# Fitting a two-helix minibinder to a trigger factor domain

A histidine flanked by aspartates sits on one helix of the target, a bacterial trigger factor C-terminal domain-containing protein. A 64-residue minibinder lays two helices across this site. All structures and binding effects here are computed estimates that would need experimental confirmation.

Target: MVEEIYKEFKRKKAEILKQPEVKELSPEKEKEILKEALSQHIERIQPITRAQQQTITQAAQQIKDQPKERQIQLLINLAFEKSVIEAIEVARGLDNPYLVDELHDTLIDELYNKLVEEGKLEKL

Starting binder: NSDLLEFFVEVMVLMYPLFEEFMEKRRRKNKGNFSEEDEEIIERFERRAERYEDILLQIFRNLQ

Here is the predicted structure of the unmutated complex.
């Protein structure tokens, strides 16, 4: 996934830089190109399998009646143990944007901290 | 290990559309408007997403 997005990002940059009126890319334009590459990859995501649907159905039954803090922890565990797609599909069934906001914050901050710890990023 | 980076990017790619889907549903239920509380959560989510997109951009620059 990341390699495909990176290749698309480079390809889009090269196309723009071929234009004779363009000498360099602004930071704003470069970020727009990144956003386009991320968005186009969403269209390539494969359909959910029957096994994944069974996991989603079972997890949803166990998670739906829990307090929000417990729901977030269970969804994080599901993302790490199974997949982000399965966790997202369970969250979709809960129909709670505040849960999605908090889940996003908790999960992506945790992954960022792990990447910094492994020396792949500098702490900001 | 690229597995963490794959996971990080997967969260970025998949959770933004889910959040947008939910907020658009709430907008339609509220006659095309957002409540003050909804506007606050949208701003918070978008600010966080923008920060992590900047981080990914920096990662990609370092790969070149």
């Amino acid at each position: 996934m990341v390699e495909e997005i990176y290749k698309e990002f480079k390809r889009k940059k090269a196309e723009i830089l071929k234009q004779p009126e363009v000498k360099e890319l602004s930071p704003e334009k470069e970020k727009e190109i990144l956003k386009e590459a991320l968005s186009q990859h969403i269209e390539r995501i494969q359909p959910i399998t029957r096994a994944q649907q069974q996991t989603i159905t079972q997890a949803a039954q166990q998670i739906k009646d829990q307090p929000k803090e417990r729901q977030i922890q269970l969804l994080i565990n599901l993302a790490f143990e199974k997949s982000v797609i399965e966790a997202i599909e369970v969250a979709r069934g809960l129909d709670n944007p505040y849960l999605v906001d908090e889940l996003h914050d908790t999960l992506i901050d945790e992954l960022y901290n792990k990447l910094v710890e492994e020396g792949k990023l500098e702490k900001l | 290990n690229s597995d963490l980076l794959e996971f990080f990017v997967e969260v970025m790619v998949l959770m933004y559309p889910l959040f947008e889907e939910f907020m658009e549903k709430r907008r339609r239920k509220n006659k095309g408007n957002f409540s003050e509380e909804d506007e606050e959560i949208i701003e918070r989510f978008e600010r966080r997403a923008e920060r992590y997109e900047d981080i990914l951009l920096q990662i990609f620059r370092n790969l070149q």

Each mutant alters the binder and is compared with the incumbent, the best design so far.

## The acidic patch and the start of helix 1

Problem: Does E37K/R44Y strengthen predicted binding?

Solution: No, it gets much weaker. Binder Arg44 forms a salt bridge with target Asp101, which the uncharged tyrosine hardly reaches. Binder Lys37 only grazes the target, so the lost charge pair is the likelier cause.

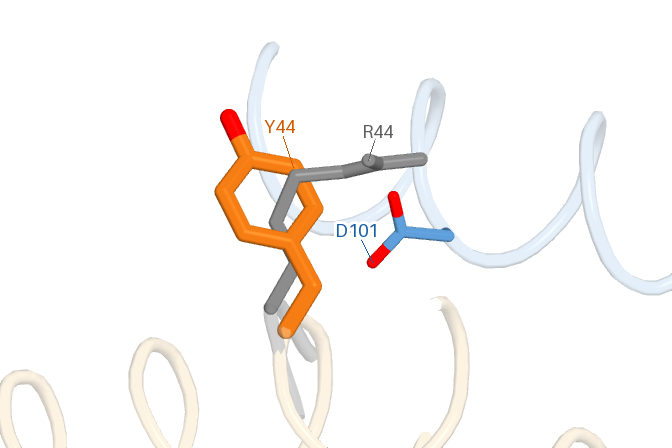
R44Y beside target Asp101, with the old side chain gray, the new one orange and target residues blue. Only one of the repeated predictions is pictured each time, with dashes for its possible hydrogen bonds; only those that persist from model to model count as bonds in the text.

Problem: Is modelled binding worse or better with F7K/E37D?

Solution: Better, and this mutant becomes the incumbent. Binder Lys7 keeps the phenylalanine's packing against target Phe80, Val84 and Leu111, and adds a hydrogen bond to the Ala79 backbone. Lysine's greasy stem and polar tip plausibly suit this spot, though binder Asp37, near target Tyr98, may contribute.

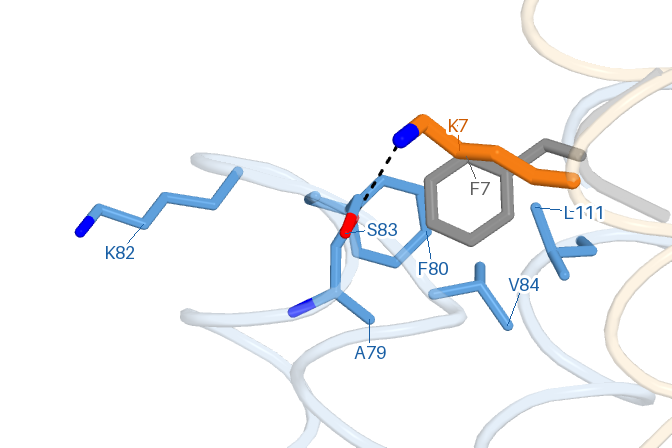
F7K with target Ala79, Phe80, Val84 and Leu111.

Problem: Is L4I/E6S predicted to be a poorer binder than the incumbent?

Solution: No, an equivalent one, so the incumbent stays. Binder Ile4 packs much as leucine does, trading target Glu118 for Leu111. Serine gives up binder Glu6's hydrogen bond to the target Val2 backbone, apparently at little cost.

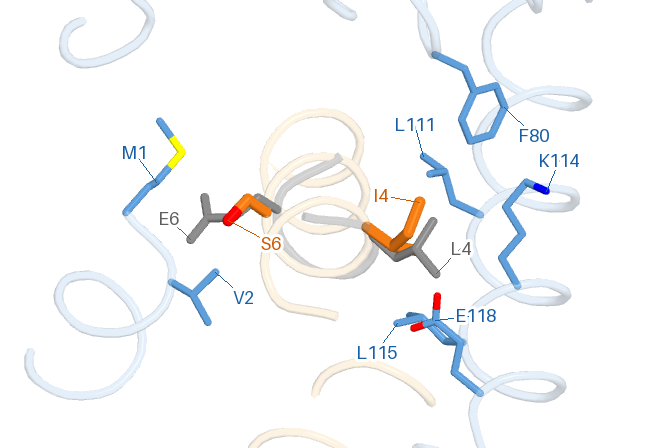
L4I/E6S with target Val2, Leu111 and Glu118.

## Around target Pro97 and His104

Problem: Would R26L/D38E be a gain or a loss for predicted binding?

Solution: A large loss. Binder Arg26 rests on target Pro97, whereas leucine finds no steady partner. Binder Asp38 hydrogen-bonds to target Tyr98, a bond the longer glutamate misses. Either change could be responsible.

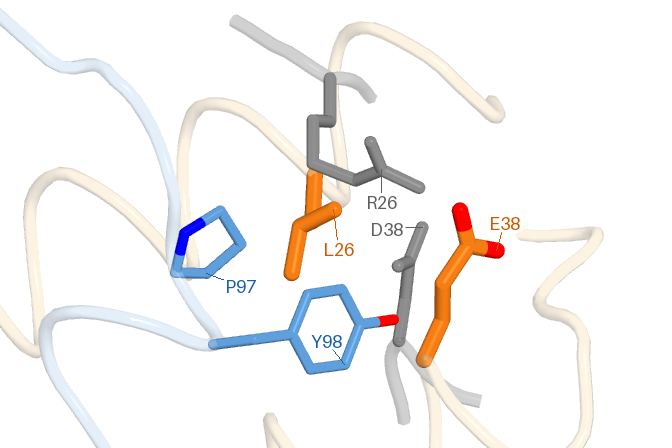
R26L/D38E with target Pro97 and Tyr98.

Problem: Does M15D/R26I strengthen or weaken the modelled complex?

Solution: It does neither, and is set aside. Binder Met15 touches target Ile88, Val100, Leu103 and His104; aspartate retains only His104. The contacts do not explain this tolerance. Binder Ile26 also leaves target Pro97, hinting that D38E mattered more in the previous mutant.

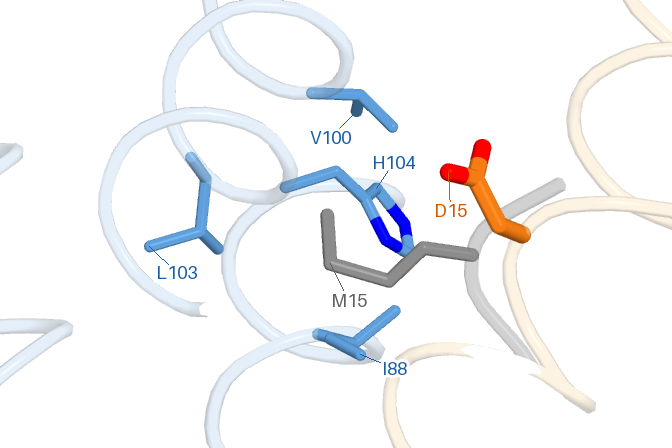
M15D with target Ile88, Val100, Leu103 and His104.

Problem: Going by prediction, would you keep R48F/Q64Y or drop it?

Solution: Drop it; binding is expected to suffer badly. Binder Arg48 pairs with target Asp101 and Asp105 and hydrogen-bonds to His104. Phenylalanine still packs there but cannot replace those polar links, probably the main cost. Binder Tyr64 stays against target Tyr6 but loses a backbone hydrogen bond.

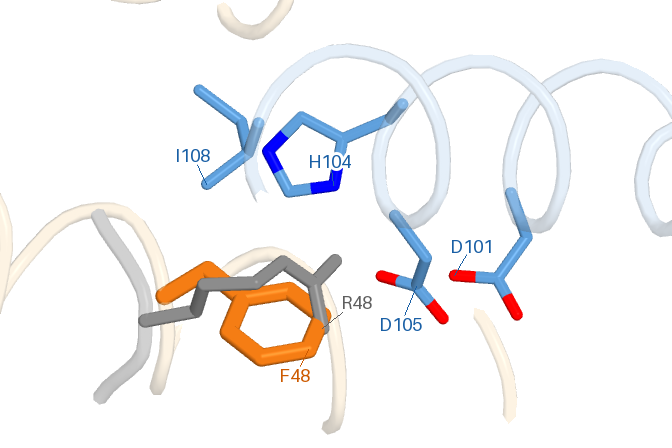
R48F with target Asp101, His104 and Asp105.

Problem: Does F8Q/F22Y improve computed binding?

Solution: No, it weakens greatly. Glutamine replaces binder Phe8's packing on target Ile108 and Tyr112 with a hydrogen bond to the Ile108 backbone. Binder Tyr22 gains hydrogen bonds to target Asp95 and Asn96 but loses the phenylalanine's contact with Arg92. The new bonds seem a poor exchange for nonpolar packing.

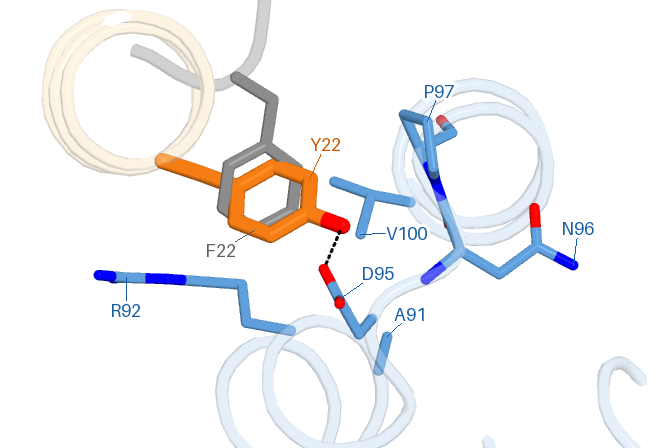
F22Y with target Arg92, Asp95, Asn96 and Pro97.

## Helix 1 and the neighbouring helix 2 contacts

Problem: Is predicted binding worse or better with E6A/E10V?

Solution: Neither, and the incumbent stands. Binder Ala6 drops the hydrogen bond to target Val2, while binder Val10 touches target Met1 and Val84 just as glutamate does. Neither acidic group appears essential.

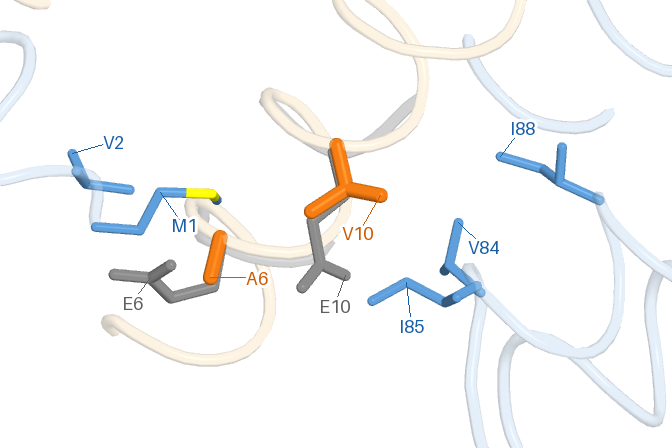
E6A/E10V with target Met1, Val2 and Val84.

Problem: Is V11I/R48I a poorer binder than the incumbent in the model?

Solution: Yes, a poorer one. Binder Ile11 keeps valine's contacts with target Val84, Leu107 and Ile108, exchanging Leu111 for Phe80. Binder Ile48 merely leans on target His104, and losing arginine's salt bridges and hydrogen bonds is again a likely cause.

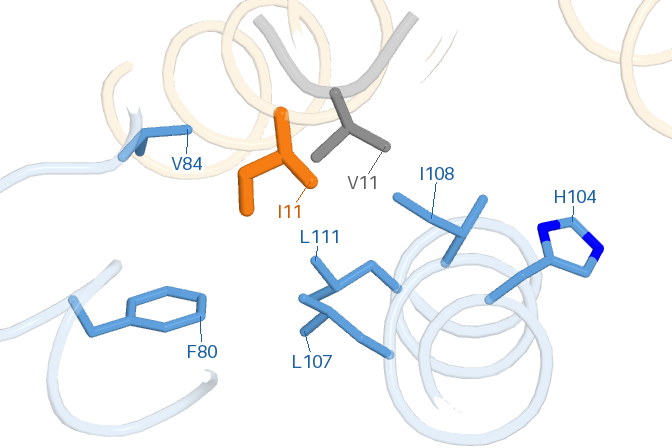
V11I with target Phe80, Val84, Leu107 and Ile108.

Problem: Would I41L/L63M be a gain or a loss for expected binding?

Solution: A gain, giving a new incumbent. Binder Leu41 keeps isoleucine's contacts with target Tyr98 and Asp101 and reaches Pro97, as isoleucine did in the starting design. Binder Met63, like leucine, lies on target Tyr6. A closer nonpolar fit is plausible, but neither change is tested alone.

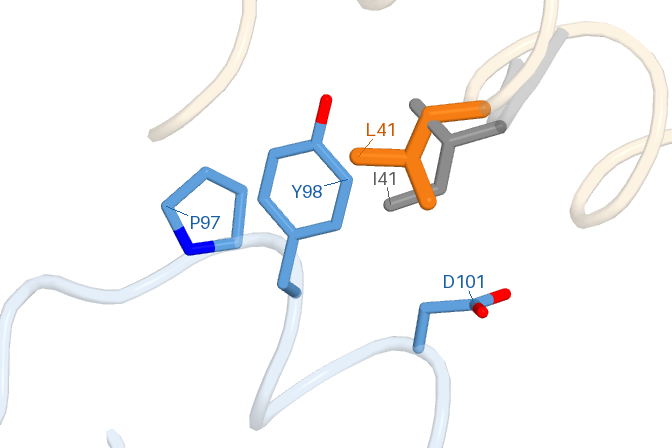
I41L with target Pro97, Tyr98 and Asp101.

Problem: Does L5A/M15D strengthen or weaken the predicted complex?

Solution: It weakens it. Alanine scarcely reaches target Val2 and Leu115, which binder Leu5 covers, and binder Asp15 again abandons target Ile88 and Leu103. Since M15D was tolerated earlier, suspicion falls on L5A or the combination.

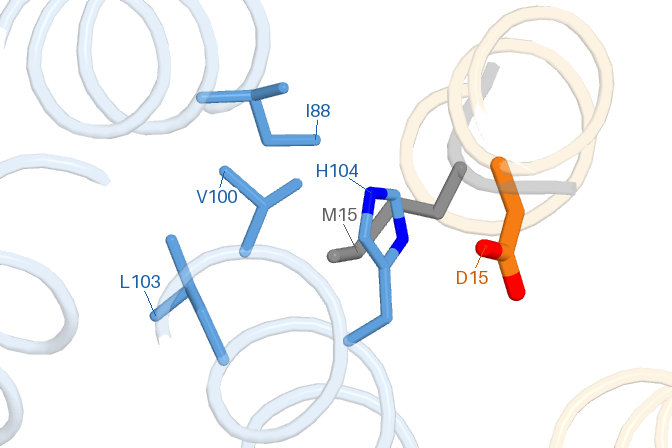
M15D with target Ile88, Leu103 and His104.

Problem: On computed binding, would you keep V11N/D54K or drop it?

Solution: Drop it; the predicted loss is large. Binder Asn11 puts a polar amide against target Leu107 and Ile108 and loses Val84. Binder Lys54 replaces a salt bridge to target Lys31 with a like charge. Both changes look chemically unfavorable.

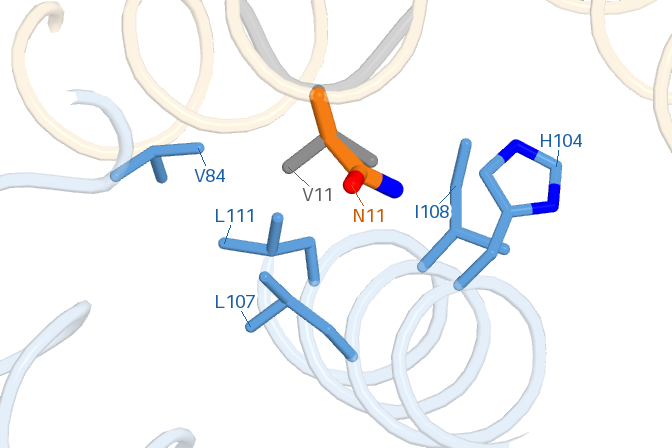
V11N with target Val84, Leu107 and Ile108.

## The rim and the central groove

Problem: Does F22L/D38N strengthen modelled binding?

Solution: No, it gets weaker. Binder Leu22 holds target Asp95 and Pro97 but loses Arg92, Asn96 and Val100. Binder Asn38 hydrogen-bonds to target Tyr98, which aspartate only skims in this incumbent, so the smaller footprint at position 22 is the likelier problem.

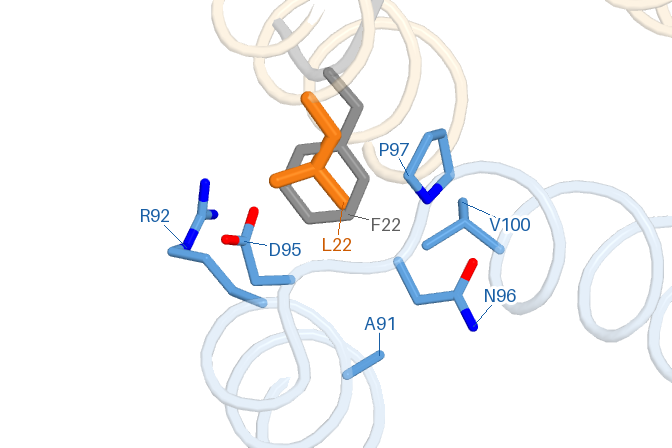
F22L with target Arg92, Asp95, Pro97 and Val100.

Problem: Is computed binding worse or better with E6P/L56A?

Solution: Worse. Binder Pro6 loses the hydrogen bonds to target Met1 and Val2, although serine and alanine managed without such bonding; proline may also strain the helix. Alanine gives up most of binder Leu56's packing on target Leu34 and Leu38, another plausible cost.

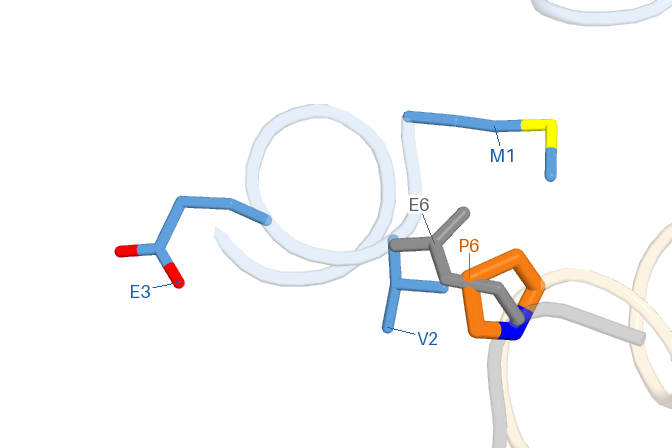
E6P with target Met1 and Val2.

Problem: Is L14F/R48F expected to bind more poorly than the incumbent?

Solution: Yes, far more poorly. Binder Phe14 keeps leucine's contacts with target Ile45, Ile85 and Ile88 and adds Met1. Binder Phe48 touches only target Asp105, so the missing arginine network is again the leading suspect.

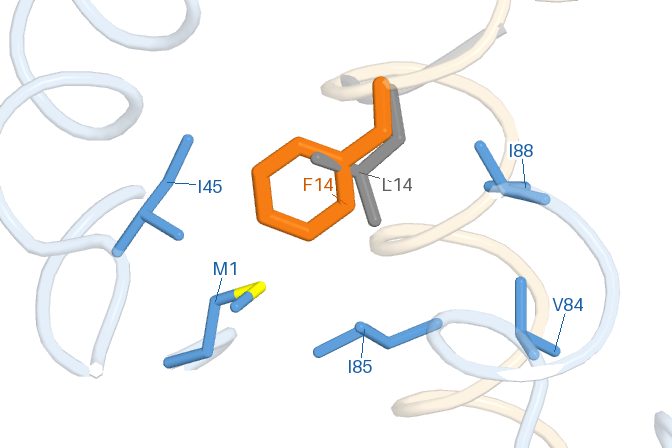
L14F with target Met1, Ile45, Ile85 and Ile88.

Problem: Would R48H/I55L be a gain or a loss for modelled binding?

Solution: A large loss. Binder His48 hydrogen-bonds to target Asp101 and His104 but makes no salt bridge. Binder Leu55 keeps target Tyr112 and adds Leu124. This suggests that position 48 needs arginine's charge and reach as well as hydrogen bonding.

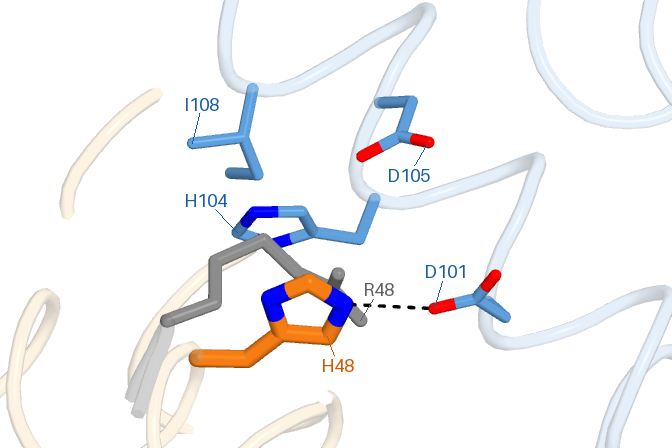
R48H with target Asp101, His104 and Asp105.

Problem: Does S2L/V11L strengthen or weaken the computed complex?

Solution: It weakens it greatly. Binder Leu2 loses serine's faint contacts with the target, while binder Leu11 keeps valine's partners and adds target His104. The contacts offer no clear explanation, though crowding at position 11 is possible.

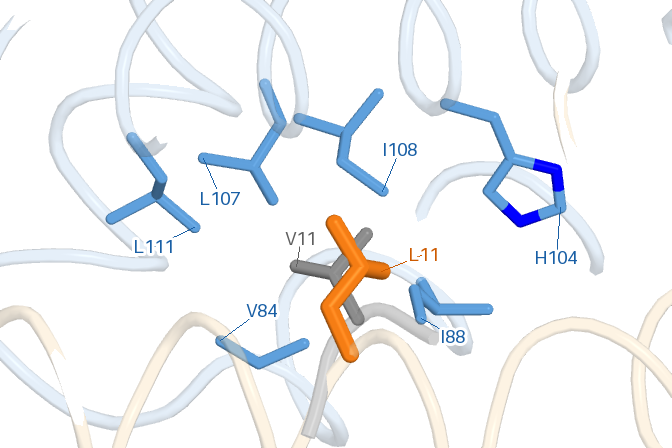
V11L with target Val84, His104, Leu107 and Ile108.

Problem: Judging by the model, would you keep D37E/F45Q or drop it?

Solution: Drop it; predicted binding falls sharply. Binder position 37 brushes target Tyr98 either way. Glutamine replaces binder Phe45's packing on target Asp101 and His104 with hydrogen bonds, and binder Arg48 loses its bond to the Asp101 backbone. The ring may help support that network.

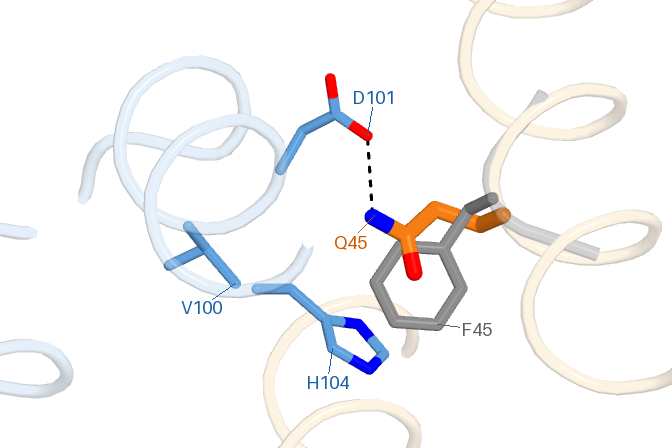
F45Q with target Asp101 and His104.

## The whole interface

The best design carries F7K/E37D/I41L/L63M. It is predicted to bind far better than the start, with a confidently modelled interface.

Final binder: NSDLLEKFVEVMVLMYPLFEEFMEKRRRKNKGNFSEDDEELIERFERRAERYEDILLQIFRNMQ

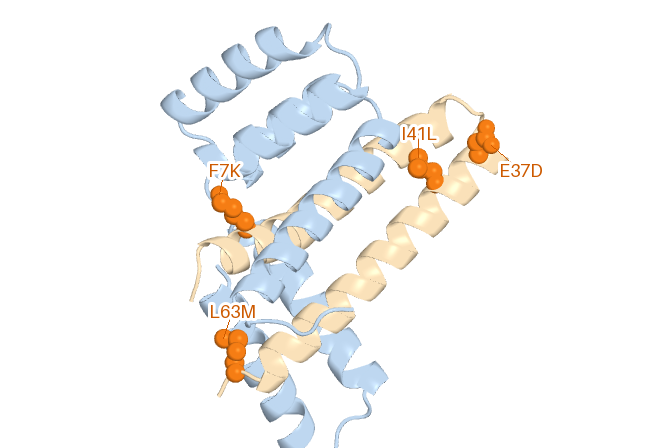
The final complex, with the target pale blue, the binder pale orange and side chains that differ from the start as orange spheres.

Because changes come in pairs, preferences at single positions remain inferences. The predictions favor binder Arg44 and Arg48 against the target's acidic patch, Phe45 beside target His104, and Asp54 opposite target Lys31. Every mutant replacing Arg48 fares worse.

They also favor nonpolar packing from binder Phe8, Val11, Phe22 and Leu56, and probably Leu5, with valine outperforming each alternative tried at position 11. Lys7 appears to suit a spot that offers both greasy side chains and a backbone partner, while Leu41 and Met63 suit the target's Tyr98 and Tyr6. Binder positions 4, 6 and 10 tolerate some variation.

The predictions discourage removing salt bridges, shrinking nonpolar anchors and trading aromatic packing for extra hydrogen bonds.